# A nanobody against a Bacillales octanoyltransferase

The target, octanoyltransferase from Bacillales: MDKVAEGGEKGLRAYVCQELDYEIALRWQKDLVAKRKSGEIEDTLILLEHPPTYTMGSDQKWDHLLYPQDFLKSQGFSICKCDRGGDITYHGPGQLVVYPIIRLRDSGLTPIGYVRLLEQIICDVLTMYNLEGQRKEGYPGVWLEDCKICAIGIGISRGVTFHGLALNVNPDLTHFQNIVPCGLAKFGVTSLARELGFSPEMFIVKQQIIASFERNLNVKCRVSIDQRMSGGVRHENGSEEKSVALP

The starting nanobody, numbered sequentially along its chain: QVQLQESGGGLVQAGDSLRLSCAASGRISKNNVMGWFRQAPGKEREFVAASYDDNDYADSVKGRFTISRNNAKNTVYLQMNSLKPEDTAVYYCVASLGGIEVDGVSPEDYEYWGQGTQVTVSS

Co-folded model of the target and the binder:
Amino acid sequence: MDKVAEGGEKGLRAYVCQELDYEIALRWQKDLVAKRKSGEIEDTLILLEHPPTYTMGSDQKWDHLLYPQDFLKSQGFSICKCDRGGDITYHGPGQLVVYPIIRLRDSGLTPIGYVRLLEQIICDVLTMYNLEGQRKEGYPGVWLEDCKICAIGIGISRGVTFHGLALNVNPDLTHFQNIVPCGLAKFGVTSLARELGFSPEMFIVKQQIIASFERNLNVKCRVSIDQRMSGGVRHENGSEEKSVALP
Amino acid sequence: QVQLQESGGGLVQAGDSLRLSCAASGRISKNNVMGWFRQAPGKEREFVAASYDDNDYADSVKGRFTISRNNAKNTVYLQMNSLKPEDTAVYYCVASLGGIEVDGVSPEDYEYWGQGTQVTVSS
């Protein structure tokens, strides 16, 4: 951490979105990373959901995807490749995805310190629901006993972060059964809805996450509501003009 | 925990070659990006090279230095050819956290650092 800027002018901006295509959000992250590297923007969060999507590493060594791609696509899932070596995972409605675009040096964070910060941010939010999130050595993410409630996977480019975290608020947990069989390991998945017996409103959870970032980074966050996905404006990858959210 | 141990530094003449090695132990695999930084006296640490699918090099060493990696031994090498007095520095082996995408030339991208090995190039 370089230090808290004198005068308290160090800021954080959050873009609160609805649902955005995974690859469009990835290009947006790359644009923000470039701008953050040059100092054109401040630290930024993107908070959103994705349509049902499986992401997998480019050099998949064993079949973690348990069904043929054509079958999953016929069921409405997208399949996207991650950069190098990433584990397969699922994103979909009801899962809150947060992409922090943060210059680590300004916050005095090492890569492991940043991962621990993200874990703490989620654990703090879970305490508001009387849930005690745990870290599990060797297994990134936030856990309730042997079930993962939040996945954490990051990238870093010249000290600027991308990717981030995915908190299960009320996703269809059966979609995780299409990757690594349930019961193959002693670990499972859960959600706020499953643990509470009701689903918190997604917009409330987004606010709680932003507040937790503010507390843990000791910064004030400016929030912008991004209307790119409001109403029926979902990108279906057609050929005509798309409502591209990227600046 | 990952431990990194450099070897192969020394005193050489301008124009000579030198090969650095870095042995990694602990919980390390091909999913950890490995590379090299250097620090000349009175200067900041600067990126030299990183080993992944497409090896990356600082402009000042392109064409002269080659990074390579033996994943079976968890060892990374830096072959330094046509050495110049400006290459004089302490060379540090570095590694990322496993499973983290690293696409940068900054010290902040790397969690693990070796102790360093001195390379001195006399004119």

All structures and outcomes described here are model predictions rather than experimental results.

## CDR3 and CDR1 at the target surface

The L97N variant was predicted to bind less strongly than the starting design, which served as the first baseline. In CDR3, L97 had rested against the target's helical residues P111 and I112. Asparagine, small and polar, probably covered this nonpolar patch poorly, and the variant could not be placed reliably.

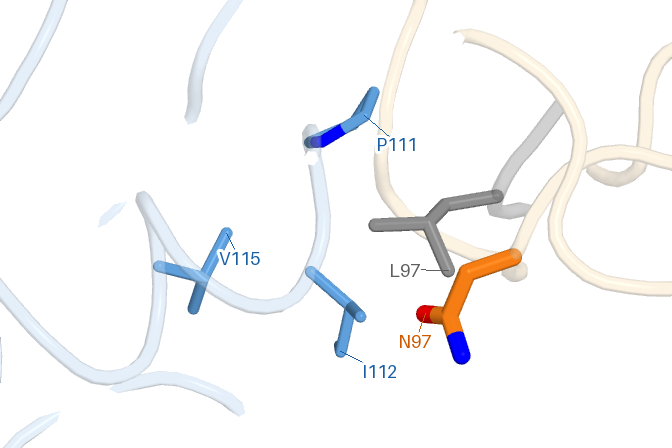
L97N near target P111, I112 and V115, with the old side chain gray, the new one orange and target residues blue. Only one of the repeated predictions is pictured each time, with dashes for its possible hydrogen bonds; some don't hold up in repeat predictions, and the text doesn't count them.

For E101D, the predicted change in binding was a decrease. The binder's E101 had made backbone hydrogen bonds with target I154 and I156, hydrogen-bonded to H163, and touched F162 and the like-charged D83. Aspartate keeps the charge but is one carbon shorter, so the uncertain pose that followed suggested that reach mattered.

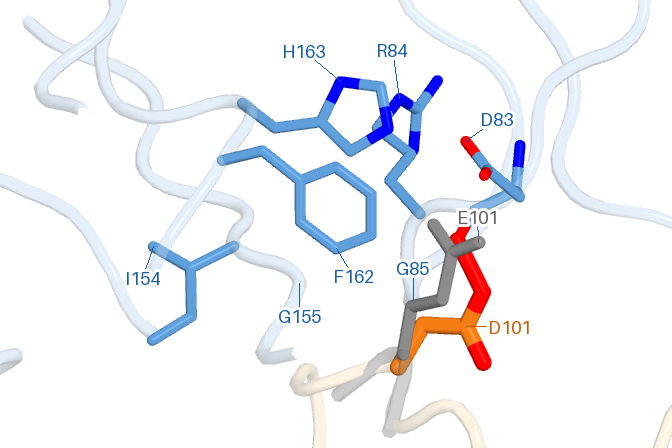
E101D among target D83, I154, F162 and H163.

Next to the baseline, the K30Y variant was expected to bind worse. K30, in CDR1, had only grazed target D59, and no dependable pose emerged with tyrosine. So faint a contact explained little, although losing a positive charge near an aspartate may have contributed.

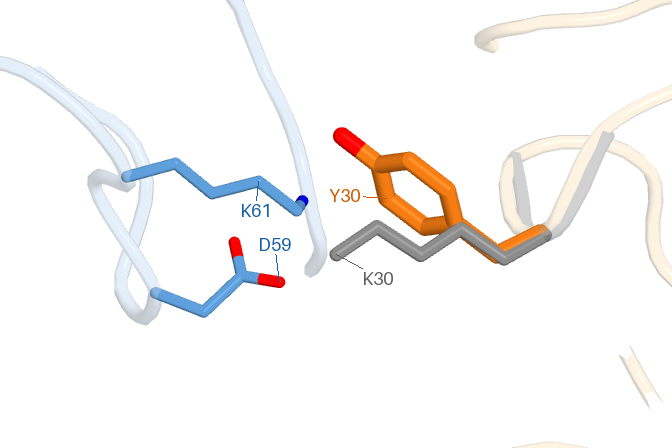
K30Y laid onto the earlier pose, beside target D59 and K61.

## CDR3 along target residues 110–112 and 154–159

The modelled interaction benefited from V105S, and this variant became the baseline. The binder's valine had packed against target R158, whereas serine only brushed it. Reduced contact did not itself explain the gain, but a small polar residue may have suited the wet surroundings of an arginine.

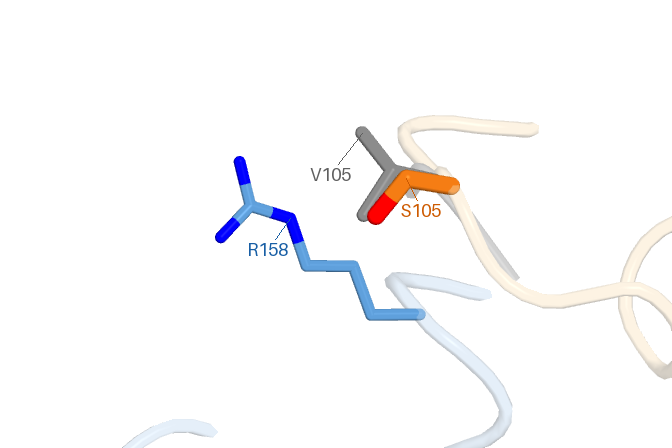
V105S beside target R158.

The E111R variant seemed, in prediction, to bind far less strongly than the baseline. The binder's E111 had leaned on target I112 and hydrogen-bonded to its backbone. Exposed backbone NH groups near the start of a helix favor an acceptor such as carboxylate. Arginine offers donors and the opposite charge, which may be why no convincing pose was found.

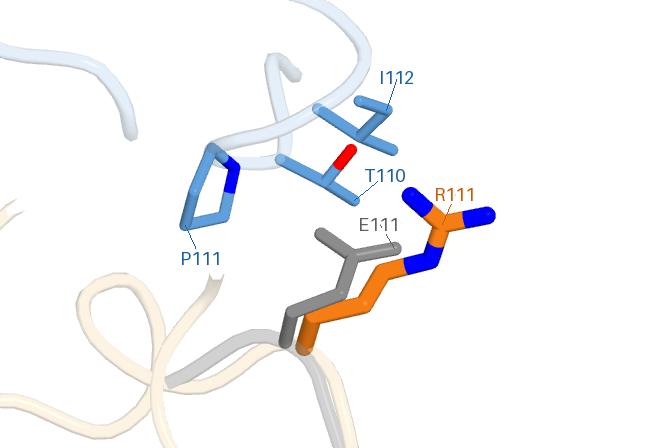
E111R laid onto the earlier pose, near target T110, P111 and I112.

For I100N/V102Q/D103I/D109I, the computed change in binding was a large decrease. The binder's I100 had packed on target I154 and I156, while V102 barely reached I156. D103 had paired its backbone with target I156 and R158, and D109 had hydrogen-bonded to the backbone of R158 and G159. The pose became uncertain, plausibly because a nonpolar contact turned polar and a carboxylate was lost, but no single replacement could be blamed.

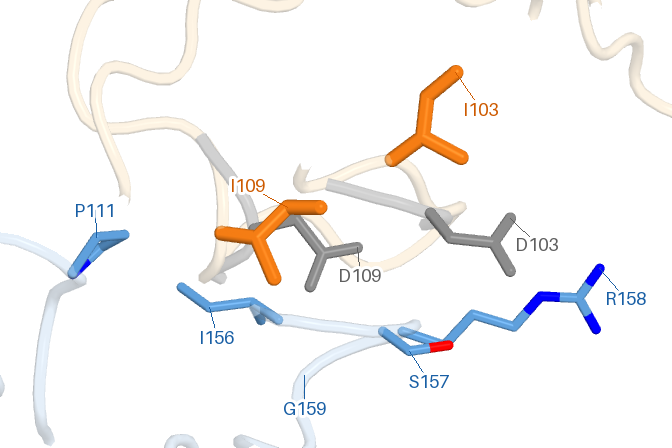
D103I and D109I laid onto the earlier pose, along target I156 to G159.

Compared with the baseline, the L97E/G99Y/S106W/E108D variant was predicted to bind better, and all four replacements were carried forward. The pose shifted. Binder residue 99 gave up a backbone hydrogen bond with target G85 for one with I154, and its new ring packed on V115 and P140. E97 kept contact with target I112 but not P111. W106 touched target R105 as well as R158, and D108 formed a salt bridge with R105, against which glutamate had packed.

Elsewhere, the binder's I100 gained target P111, I112 and V115, while E101 left F162 and its close charge pairing with D83. Fuller nonpolar burial and less repulsion were plausible causes, though the credit belonged to the set as a whole.

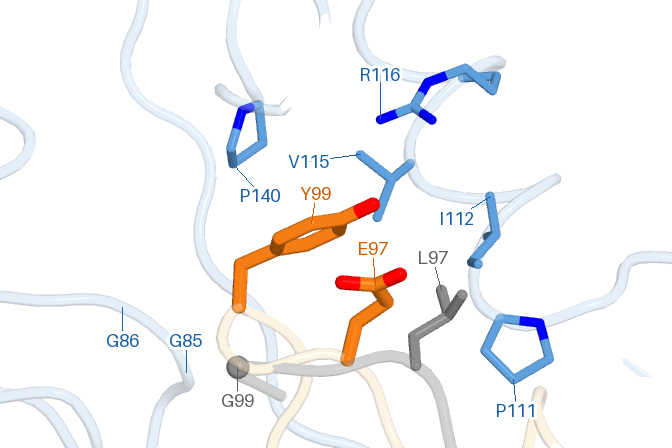
G99Y and L97E near target I112, V115, R116 and P140.

## The end of CDR3 at target I112

The predicted interaction suffered greatly with Y112M. The binder's Y112 had only just touched target I112, and methionine made no lasting contact with the target. That small loss did not account for the outcome; the aromatic ring may instead have supported the shape of CDR3.

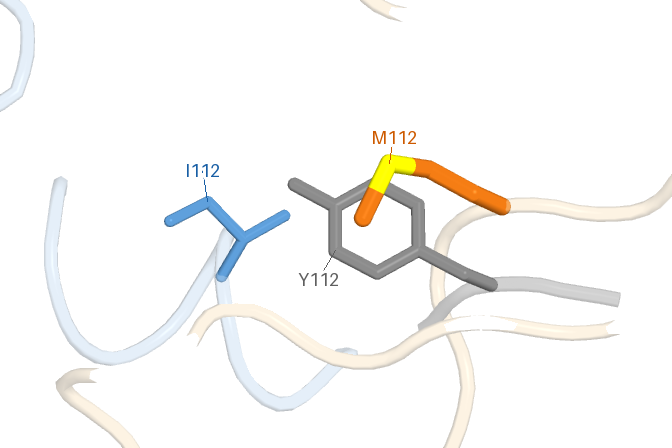
Binder replacement Y112M beside target I112.

Tried on the updated baseline, the E111R variant again appeared in the model to bind far less strongly. Glutamate had still packed on target I112 and bonded to its backbone, and arginine again left the pose unresolved. This supported the inference that the site wanted a hydrogen-bond acceptor.

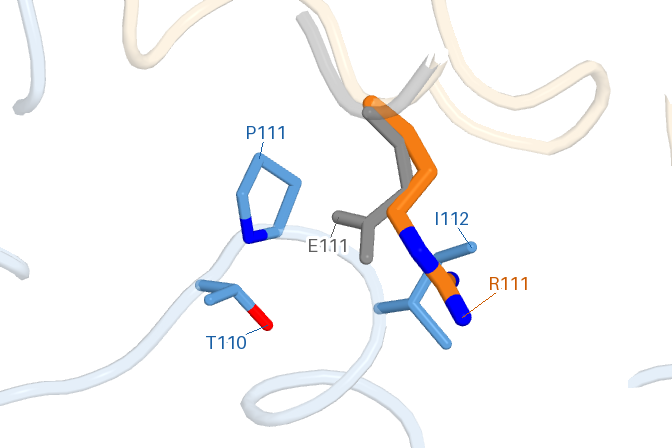
E111R laid onto the preceding design's pose, beside target T110, P111 and I112.

For E111D, the predicted change in binding was an increase, and the variant became the baseline. Aspartate retained the hydrogen bond to the backbone of target I112 and packed against both P111 and I112. The binder's neighboring Y112 also settled against target I112. The shorter side chain probably let the loop sit closer without giving up its carboxylate.

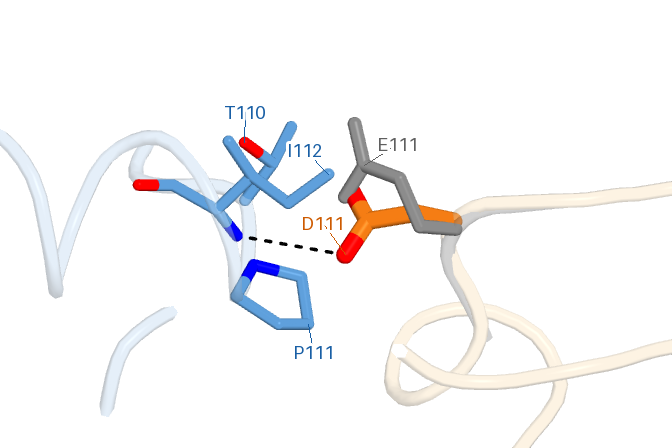
E111D against target T110, P111 and I112.

## The acidic residues of CDR3

Next to the baseline, the D103T/D108L/D109E/D111E variant was expected to bind far worse, and it had no reliable pose. The binder's D103 had hydrogen-bonded to target S157, D108 had paired with R105, and D109 and D111 had bonded to the target's backbone. The replacements removed two charges and lengthened two acidic side chains. Only position 111 had been compared separately, with aspartate favored over glutamate, so the other contributions remained unknown.

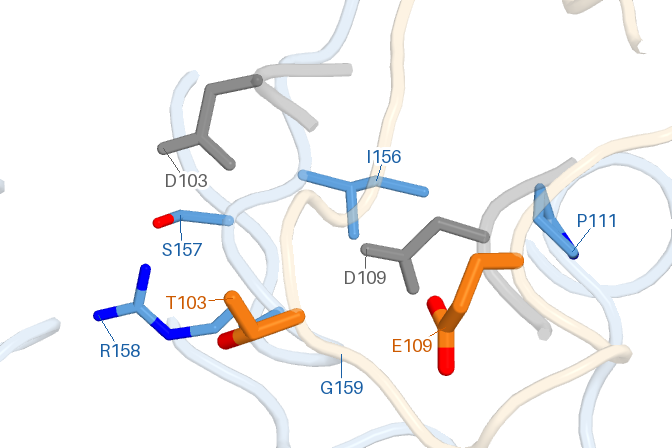
D103T and D109E laid onto the earlier pose, along target I156 to G159.

The computed interaction suffered heavily in the I100T/E101D/D109S/D111P variant, whose placement was uncertain. The binder's I100 had nestled among target P111, I112, V115, I154 and I156, a cluster that threonine would probably fill less well. E101, which had hydrogen-bonded to target S58, was shortened, and positions 109 and 111 lost the carboxylates facing the target's backbone. E101D had already fared worse alone on an earlier baseline, but any of the four could have contributed.

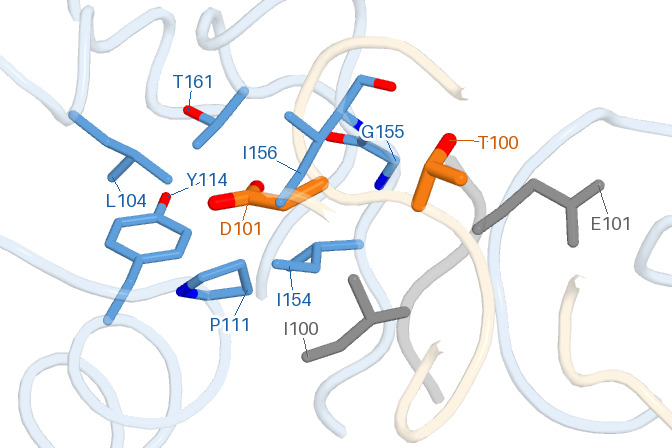
E101D and I100T laid onto the earlier pose, near target P111, I154 and I156.

The E101S variant was predicted to bind far less strongly than the baseline. Besides its backbone bonds to target I154 and I156, E101 had hydrogen-bonded to S58 and packed against D83 and R84. Serine could in principle keep the backbone bonds, yet it gave no trustworthy pose. As with aspartate, the side chain was probably too short.

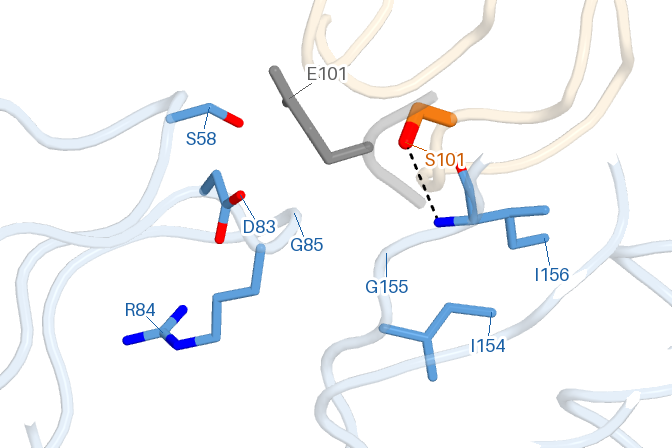
E101S among target S58, D83, R84, I154 and I156.

## Contacts across the three loops

For R27Y/D53L/Y99V/W106Y, the modelled change in binding was a decrease. The pose shifted: in CDR1, Y27 added target E137 to the existing G138 contact, and in CDR2, residue 53 moved from target S58 to G85 and G86. Y106 hydrogen-bonded to target R105 and touched G159 as well as R158. V99 packed on target I154 and I156, but lacked tyrosine's contacts with V115 and P140 and its backbone bond to I154.

The binder's Y52, D54 and E97 gained contacts with target G85, S58 and R116, respectively. However, its G98 lost a backbone bond to target G86, and I100 withdrew from P111 and I112. These central losses may have outweighed the gains, though no replacement was isolated.

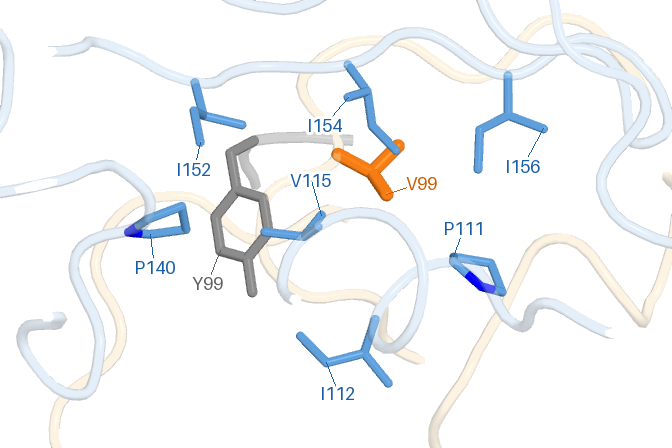
Y99V near target V115, P140, I154 and I156.

## What the target wants from a binder

The best design carried L97E/G99Y/V105S/S106W/E108D/E111D. It had a confidently modelled interface and was predicted to bind far better than the start.

Its sequence: QVQLQESGGGLVQAGDSLRLSCAASGRISKNNVMGWFRQAPGKEREFVAASYDDNDYADSVKGRFTISRNNAKNTVYLQMNSLKPEDTAVYYCVASEGYIEVDGSWPDDYDYWGQGTQVTVSS

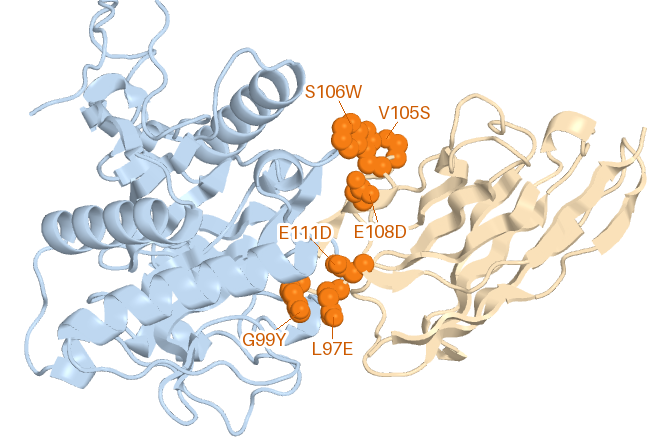
The final complex, with the target pale blue, the binder pale orange and side chains that differ from the start as orange spheres.

The predictions favored a CDR3 that paired its backbone with target I154 and I156, buried I100 in the adjacent nonpolar cluster, and laid Y99 over target V115 and P140. Around that core, they favored binder carboxylates of particular lengths: glutamate at 101 toward target S58, and aspartate at 111 against the backbone of target I112. The binder's D103, D108 and D109 engaged target S157, R105 and the R158–G159 backbone, respectively. Support for these three, and for E97, Y99, I100 and W106, came only from contacts and combined replacements.

Single replacements favored serine over valine at binder position 105 and keeping K30 and Y112. They argued against asparagine at 97, a shorter side chain at 101 and arginine at 111.